FAM136A is a small mitochondrial protein found in vertebrates. The site in question was a helical surface with a hydrophobic patch, several glutamines and scattered charges, and the binder was an antibody Fv, a pair of heavy-chain and light-chain variable domains.

Target sequence: MAELQQLRVQEAVESMVKSLERENIRKMQGLMFRCSASCCEDSQASMKQVHQCIERCHVPLAQAQALVTSELEKFQDRLARCTMHCNDKAKDSIDAGSKELQVKQQLDSCVTKCVDDHMHLIPTMTKKMKEALLSIGK

Starting antibody: VH: QVQLQQWGAGLLKPSETLSLTCAVYGGSVGGLSWSWIRQPPGKGLEWIGEIFPFGFPSYNPSLKSRVTMSVDTSKNQFSLKVSSVTAADTAVYFCARRNYWTAALDVWGKGTTVTVSS VL: QSVLTQPPSASGTPGQRVSISCSGSSSNIGASFVWWYQQLPGTAPKLLIFFDTHRPSGVPDRFSGSKSGTSASLAISGLRSEDEADYYCAARDRSLKMDVFGTGTKVTVL

Folding the sequences together gives this model.
């Protein structure tokens, strides 16, 4: 039961990440490499200047990485708080004298709804991230 | 059921690079976050870092300059490198899975003992 | 920098209740879920408590967790010899953007 929900979320996140990489991140990585190569073409630059130039070329990709990581952390935290609420309600029901089997079934249903609701948000979250990634690339 | 199998060189000299690999069985490495944790002899647990589904890492700030993590989706594995090791890096190193349900590290490898000689 | 503080040891006789405190800050325990891990000698840690107070399937109900403000506590009721282990609290530190572990508590069953 819990492992099935883990797989559903994992597959959805993997699909979103592949889309972001293919459509946005790969282009940014290509730009980073071309920028870095240009840093190496200045024969008048010191070794320190070349390294600093290359570091600056990595800034847009680093910003993209931070953006995607932040959004994934927010998604994970939101989902976890939803499932925490389910667990709290289940404990309250046990403390009030409800039967364990009934409470377990209600807990499983509550967690499934949390997962369903949050998986419905993934397309919107993906669109928002793609728009933000394009803004970084400007 | 997901299981983690880890391996790597257990005896290193100072200044060498520690390299550890963790293979995922019964599941996929993609779409999930994976952590490395170490435990020096007789001491507590220290979080080294985590690699997020995008393959982008977050590292313990005290180790960030020496640590690299990566994911190889074709082999269903993730890896840790620690450069310029010293005796202070002697520890048991664990890989672990971040669980969406509990937000916790719910599956751990058995650990790899790494000793850095003097 | 910031680690969660636990007592280094705790002990009890079989059947007794043992409590382990875990002290943190507003950037970790105060802002994030608390986890507890049990580490039996020579083994990897095992998740014992999540979401501050809840047990995974297979963890006996004699283990319980609680949280108040920036502190958390693990209690072991009905202490048994197999509970002799190291126990670690953990939380995400939002300021450091890392997991932080407690200093660890060795529980001894007398």
């Amino acid at each position: 039961m819990a492992e099935l929900q883990q797989l559903r979320v994992q597959e959805a996140v993997e699909s979103m990440v592949k889309s972001l990489e293919r459509e946005n991140i790969r282009k940014m990585q290509g730009l980073m490499f071309r920028c870095s190569a240009s840093c190496c073409e200045d024969s008048q630059a010191s070794m320190k200047q070349v390294h600093q130039c290359i570091e600056r070329c990595h800034v847009p990709l680093a910003q993209a990485q931070a953006l995607v990581t932040s959004e994934l952390e927010k998604f994970q935290d939101r989902l976890a708080r939803c499932t925490m609420h389910c667990n709290d309600k289940a404990k309250d029901s046990i403390d009030a004298g409800s039967k364990e089997l009934q409470v377990k079934q209600q807990l499983d249903s509550c967690v499934t709804k949390c997962v369903d609701d949050h998986m419905h948000l993934i397309p919107t979250m993906t669109k928002k991230m793609k728009e933000a990634l394009l803004s970084i690339g400007k | 059921q997901v299981q983690l199998q880890q391996w790597g060189a257990g005896l290193l000299k100072p200044s060498e690079t520690l390299s550890l690999t963790c293979a995922v069985y019964g599941g996929s490495v993609g779409g999930l976050s994976w952590s490395w944790i170490r435990q020096p002899p007789g001491k507590g647990l220290e979080w080294i870092g985590e690699i997020f589904p995008f393959g982008f890492p977050s590292y313990n700030p005290s180790l960030k300059s020496r640590v690299t993590m990566s994911v190889d989706t074709s082999k269903n594995q993730f890896s840790l490198k620690v450069s310029s090791v010293t005796a202070a890096d002697t520890a048991v190193y664990f890989c672990a899975r971040r669980n969406y349900w509990t937000a916790a590290l719910d599956v751990w490898g058995k650990g790899t003992t790494v000793t850095v000689s003097s | 920098q910031s680690v969660l503080t636990q007592p280094p040891s705790a002990s009890g006789t079989p059947g007794q209740r043992v409590s382990i405190s875990c002290s943190g800050s507003s950037s970790n325990i105060g802002a994030s879920f608390v986890w507890w891990y049990q580490q039996l000698p020579g083994t990897a840690p095992k998740l014992l408590i999540f979401f501050d107070t809840h047990r995974p399937s297979g963890v006996p109900d004699r283990f319980s967790g609680s949280k108040s403000g920036t502190s958390a506590s693990l209690a072991i009721s009905g202490l048994r010899s197999e509970d002799e282990a190291d126990y670690y609290c953990a939380a995400r530190d939002r300021s450091l953007k890392m997991d932080v572990f407690g200093t660890g508590t060795k529980v001894t069953v007398l």

Residues are numbered sequentially along each chain, not by an antibody convention. Every structure and binding outcome here was predicted by computer, and none was checked by experiment.

The first design combined heavy-chain Phe56His + light-chain Arg94Trp. The phenylalanine had rested against target Gln65, while the arginine had formed a salt bridge with target Asp77, close to the like charge of target Arg81. Predicted affinity following these mutations turned out lower. The histidine touched target Gln65, Ala66 and Thr69, but the tryptophan found no lasting partner, and the antibody shifted, losing two backbone hydrogen bonds to target Gln10. The broken salt bridge was a plausible cause, though the two mutations were not separated.

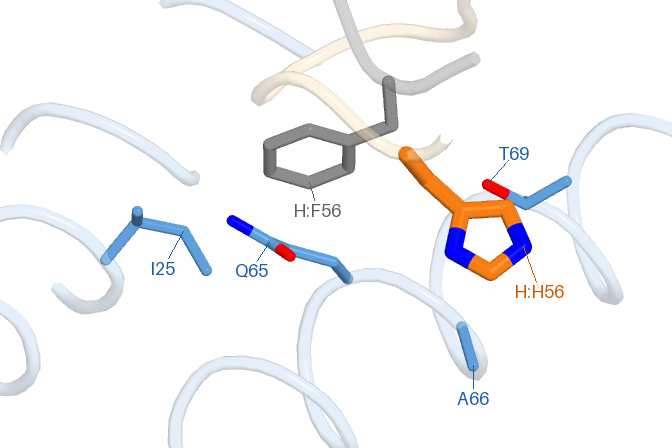
Heavy-chain Phe56His is shown with the old side chain in gray, the new one in orange, and target Ile25, Gln65, Ala66 and Thr69 in blue. Only one of the repeated predictions is pictured each time, with dashes for its possible hydrogen bonds; a bond that most other predictions lack is treated as absent in the text.

Next came heavy-chain Leu32Ile + light-chain Thr53Lys. The leucine, in CDR-H1, had leaned on target Gln10, and the threonine, in CDR-L2, had made no consistent contact. In simulations of the complex, this variant was predicted to bind more favorably than the starting antibody, and it became the working design. The isoleucine stayed against Gln10, while the lysine formed a salt bridge with target Asp88. A long, positive side chain reaching an acid was the likelier explanation, although the isoleucine may have contributed.

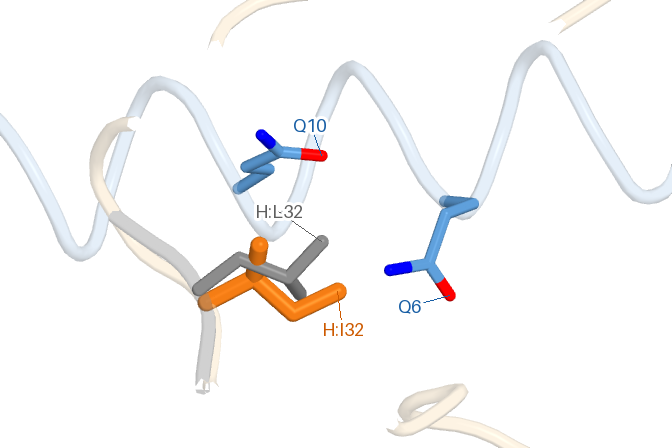
Heavy-chain Leu32Ile is shown beside target Gln6 and Gln10.

Heavy-chain Tyr100Trp enlarged a CDR-H3 residue that lay against target Gln6, Val9, Gln10, Gln76 and Leu79, with a backbone hydrogen bond to Gln6. Taken on its own, it appeared binding-neutral in the model, so the tyrosine stayed. Tryptophan added a backbone hydrogen bond to Gln76 and reached target Val13 and Phe75, but let go of Gln10 and Leu79, perhaps an even trade.

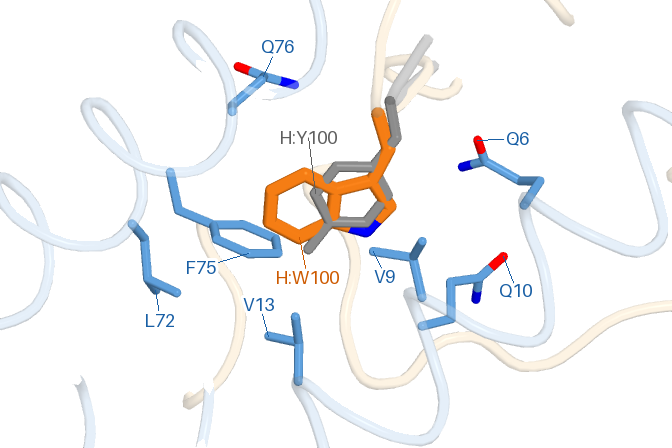
Heavy-chain Tyr100Trp is shown among target Gln6, Val9, Gln10, Val13, Phe75 and Gln76.

Light-chain Arg94Leu replaced the CDR-L3 arginine that paired with target Asp77. The thing to know about this mutation is that it was predicted to weaken the interaction severely, and it was dropped. Leucine made no stable contact with the target. Both hydrophobic replacements tried here had now lost the salt bridge in poorer designs, suggesting that Asp77 needed a positive partner.

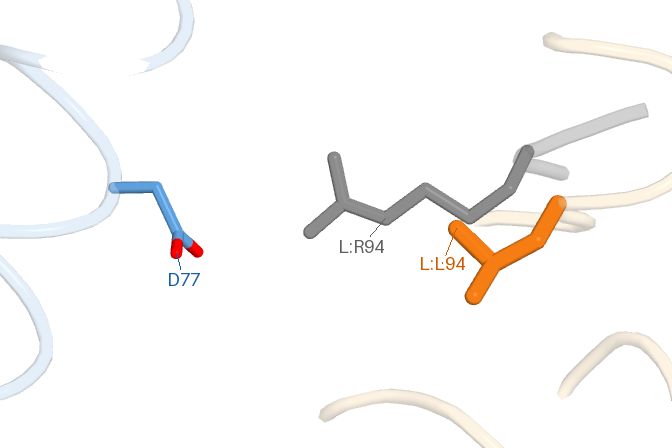
Light-chain Arg94Leu is shown with target Asp77.

Heavy-chain Trp101Leu changed a CDR-H3 residue that touched target Ala2 and Thr83 and made a backbone hydrogen bond to the latter. The mutation boosted computed affinity and joined the working design. Leucine kept those interactions and added target Gln5, Gln6, Leu79 and Val111. The smaller, branched side chain probably settled between the helices more easily than a broad, rigid ring.

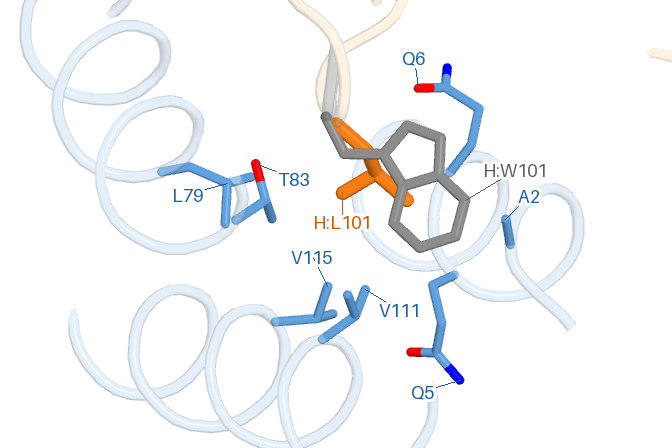
Heavy-chain Trp101Leu is shown among target Ala2, Gln5, Gln6, Leu79, Thr83 and Val111.

Light-chain Phe51Trp altered a CDR-L2 ring that sat on target Ala80, Thr83 and Met84. Once it was introduced, the antibody became a weaker binder in the prediction, so phenylalanine was retained. Tryptophan exchanged Ala80 for target Asn87, which light-chain Phe50 stopped touching, and heavy-chain Leu101 lost target Gln6 and Val111. The extra bulk seemed to disturb its neighbors.

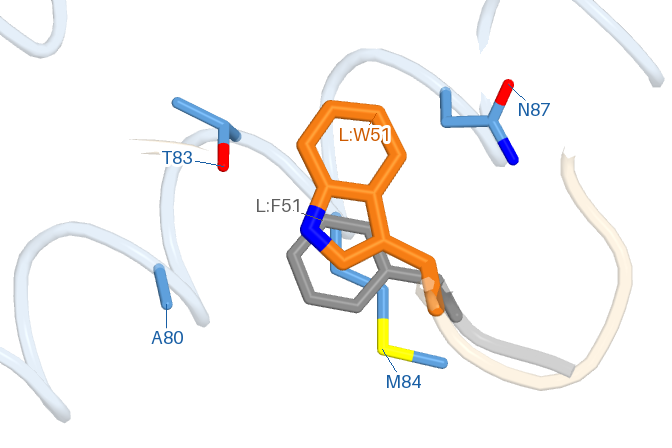
Light-chain Phe51Trp is shown against target Ala80, Thr83, Met84 and Asn87.

Light-chain Phe51Leu put a smaller side chain in place of that same ring on target Ala80, Thr83 and Met84. Modelled affinity turned out essentially unchanged, and the working design stood. Leucine held only Met84, which suggested that this position tolerated lost contact better than added bulk.

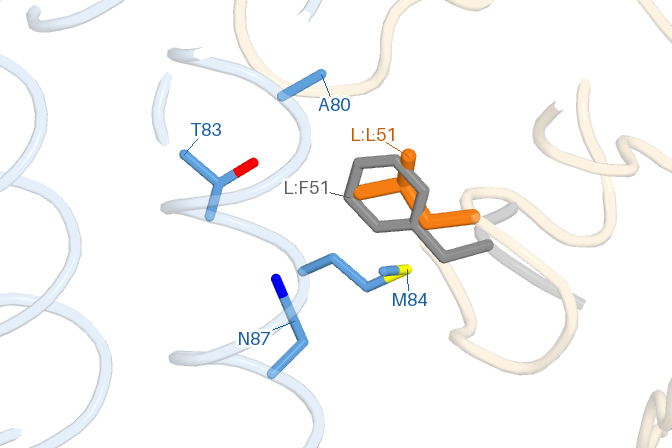
Light-chain Phe51Leu is shown against target Ala80, Thr83, Met84 and Asn87.

Heavy-chain Arg97Thr replaced a CDR-H3 arginine that formed a salt bridge with target Glu3. In simulations, the variant was predicted to bind about as favorably as the working design, and it was not adopted. Threonine had no regular target partner, and nearby CDR-H2 lost some packing. This salt bridge apparently added little, perhaps because a charge pair near the target's chain end barely repaid the cost of shedding water.

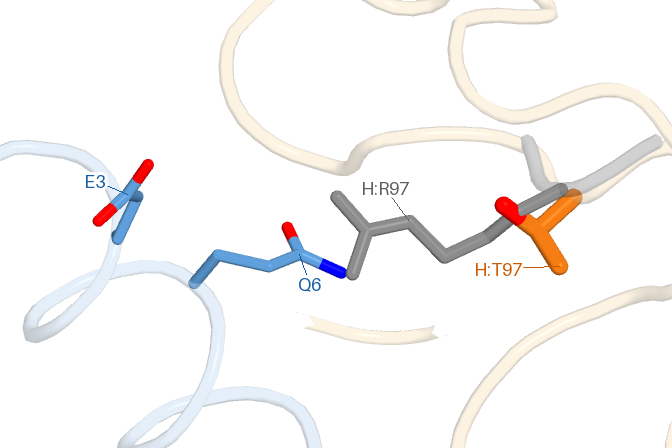
Heavy-chain Arg97Thr is shown near target Glu3 and Gln6.

Heavy-chain Pro53Ser swapped out a CDR-H2 proline nestled against target Val13 and Leu72. By itself, the mutation appeared neutral for predicted binding, and proline stayed. Serine did not engage the target, but heavy-chain Phe52 left target Thr69 and Glu73 for Val13, possibly compensating.

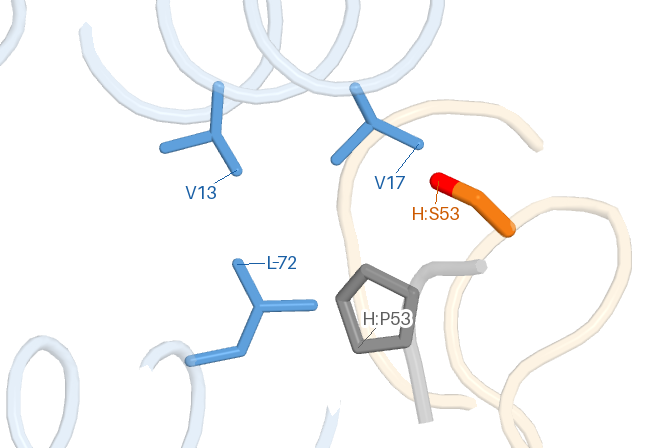
Heavy-chain Pro53Ser is shown with target Val13, Val17 and Leu72.

Another design paired heavy-chain Val29Leu + Tyr100Trp. The valine, in CDR-H1, had only grazed target Gln10, while the tyrosine had contacted target Gln6, Val9, Gln10 and Gln76. The pair left the computed interaction much as it was, and neither mutation was kept. Leucine remained just as peripheral, and tryptophan again reached target Val13 and Phe75. The contacts did not explain why that broader footprint brought no gain.

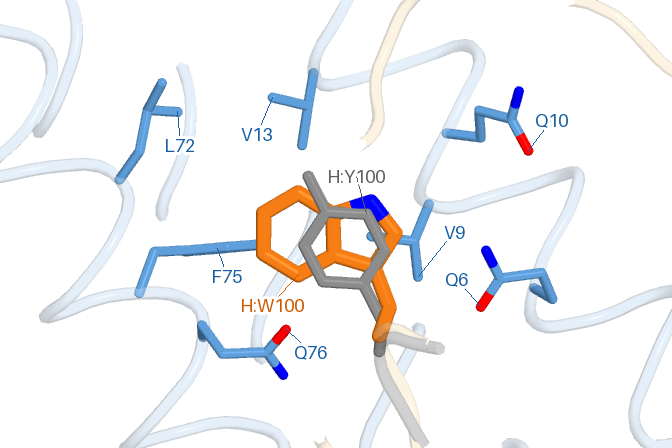
Heavy-chain Tyr100Trp is shown with target Gln6, Val9, Gln10, Val13, Phe75 and Gln76.

Light-chain His54Tyr changed a CDR-L2 residue that lay against target Asn87 and Lys91 and hydrogen-bonded to target Asp88. The mutation spared predicted affinity without improving it, so histidine remained. Tyrosine reproduced those contacts, plausibly because it too offered a ring with a polar group. Light-chain Lys53 lost its salt bridge to Asp88 at no evident cost, a reason for caution in crediting that bridge with the earlier gain.

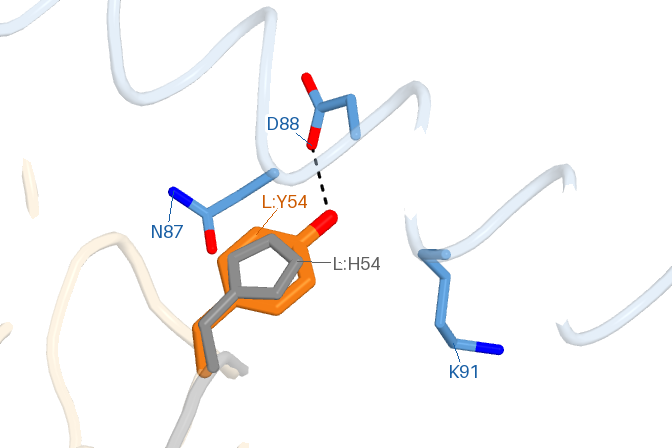
Light-chain His54Tyr is shown beside target Asn87, Asp88 and Lys91.

Heavy-chain Ile32Asn placed an amide where isoleucine had touched target Gln10. With it introduced, the modelled antibody became neither a tighter nor a weaker binder, and isoleucine was kept. Asparagine preserved the Gln10 contact and hydrogen-bonded to target Gln6, while heavy-chain Leu101 lost target Leu79. The new bond may simply have replaced one with water.

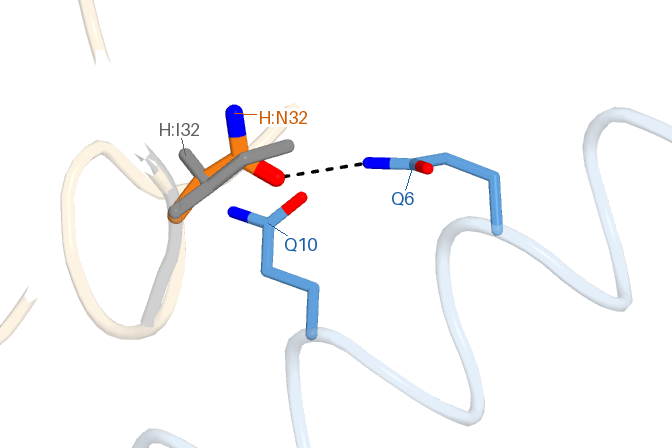
Heavy-chain Ile32Asn is shown beside target Gln6 and Gln10.

Heavy-chain Phe52Asn replaced a CDR-H2 ring that lay across target Thr69 and Glu73. Predicted affinity following the mutation turned out higher, and it entered the working design. Asparagine hydrogen-bonded to Thr69, and heavy-chain Phe54 gained target Met16 and Leu72 while leaving target Glu21. Heavy-chain Leu101, meanwhile, gave up target Leu79 and Val111. A small amide probably suited this polar spot better, and may have let the nearby ring settle into the hydrophobic patch.

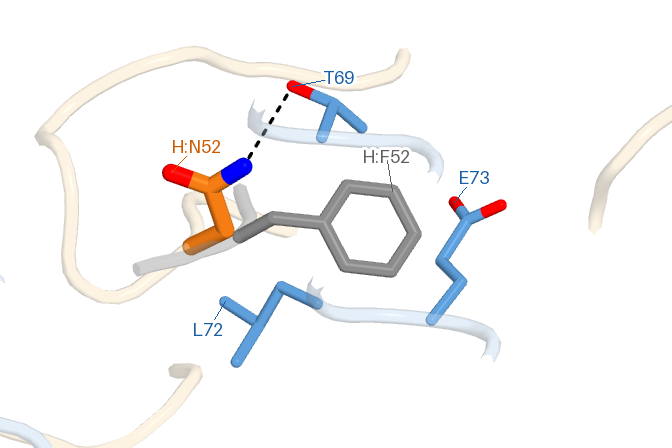
Heavy-chain Phe52Asn is shown with target Thr69, Leu72 and Glu73.

Heavy-chain Phe56Asn made the same exchange farther along the loop, where the ring touched target Ile25, Gln65 and Val68. In simulations, this variant was predicted to bind about as well as the working design, which therefore kept its phenylalanine. Asparagine stayed against Gln65 and hydrogen-bonded to its backbone and to target Thr69. The polar gains seemed to balance the lost hydrophobic packing.

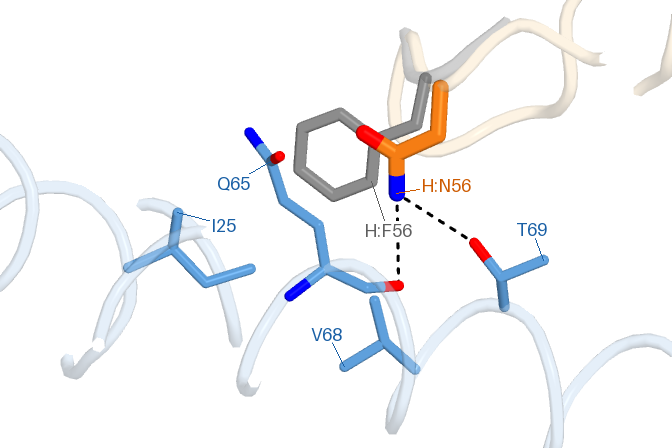
Heavy-chain Phe56Asn is shown among target Ile25, Gln65, Val68 and Thr69.

The best design overall carried heavy-chain Leu32Ile + Phe52Asn + Trp101Leu and light-chain Thr53Lys. It was predicted to bind far better than the starting antibody, with a confidently modelled interface.

Final antibody: VH: QVQLQQWGAGLLKPSETLSLTCAVYGGSVGGISWSWIRQPPGKGLEWIGEINPFGFPSYNPSLKSRVTMSVDTSKNQFSLKVSSVTAADTAVYFCARRNYLTAALDVWGKGTTVTVSS VL: QSVLTQPPSASGTPGQRVSISCSGSSSNIGASFVWWYQQLPGTAPKLLIFFDKHRPSGVPDRFSGSKSGTSASLAISGLRSEDEADYYCAARDRSLKMDVFGTGTKVTVL

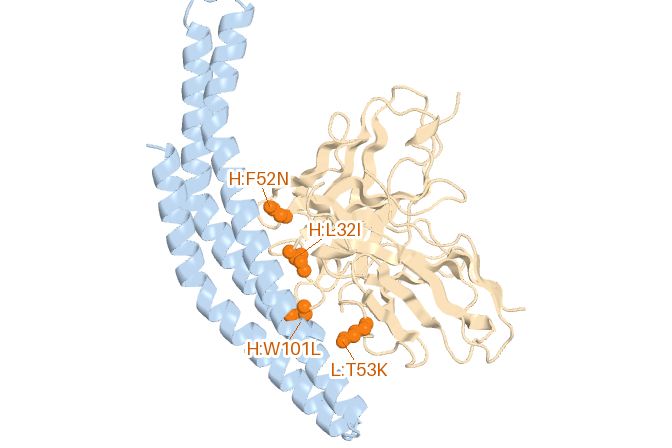
The whole final complex is shown with the target in pale blue, the antibody in pale orange, and the side chains that differ from the start as orange spheres.

Taken together, the predictions favored a positive side chain at light-chain 94, facing target Asp77, a medium-sized aliphatic one at heavy-chain 101, and a small hydrogen-bonding one at heavy-chain 52, facing target Thr69. Lysine at light-chain 53 and isoleucine at heavy-chain 32 were favored as a pair. Heavy-chain Phe54 covered the hydrophobic patch around target Val17, Leu20 and Val68, and light-chain Phe33 covered target Ala80 and Met84, though neither was varied. Either tyrosine or tryptophan served at heavy-chain 100, and either histidine or tyrosine at light-chain 54, while heavy-chain 32, 53, 56 and 97 tolerated small polar residues. What the predictions argued against was trading light-chain Arg94 for a hydrophobic residue, or putting tryptophan at light-chain 51, where phenylalanine or leucine was enough.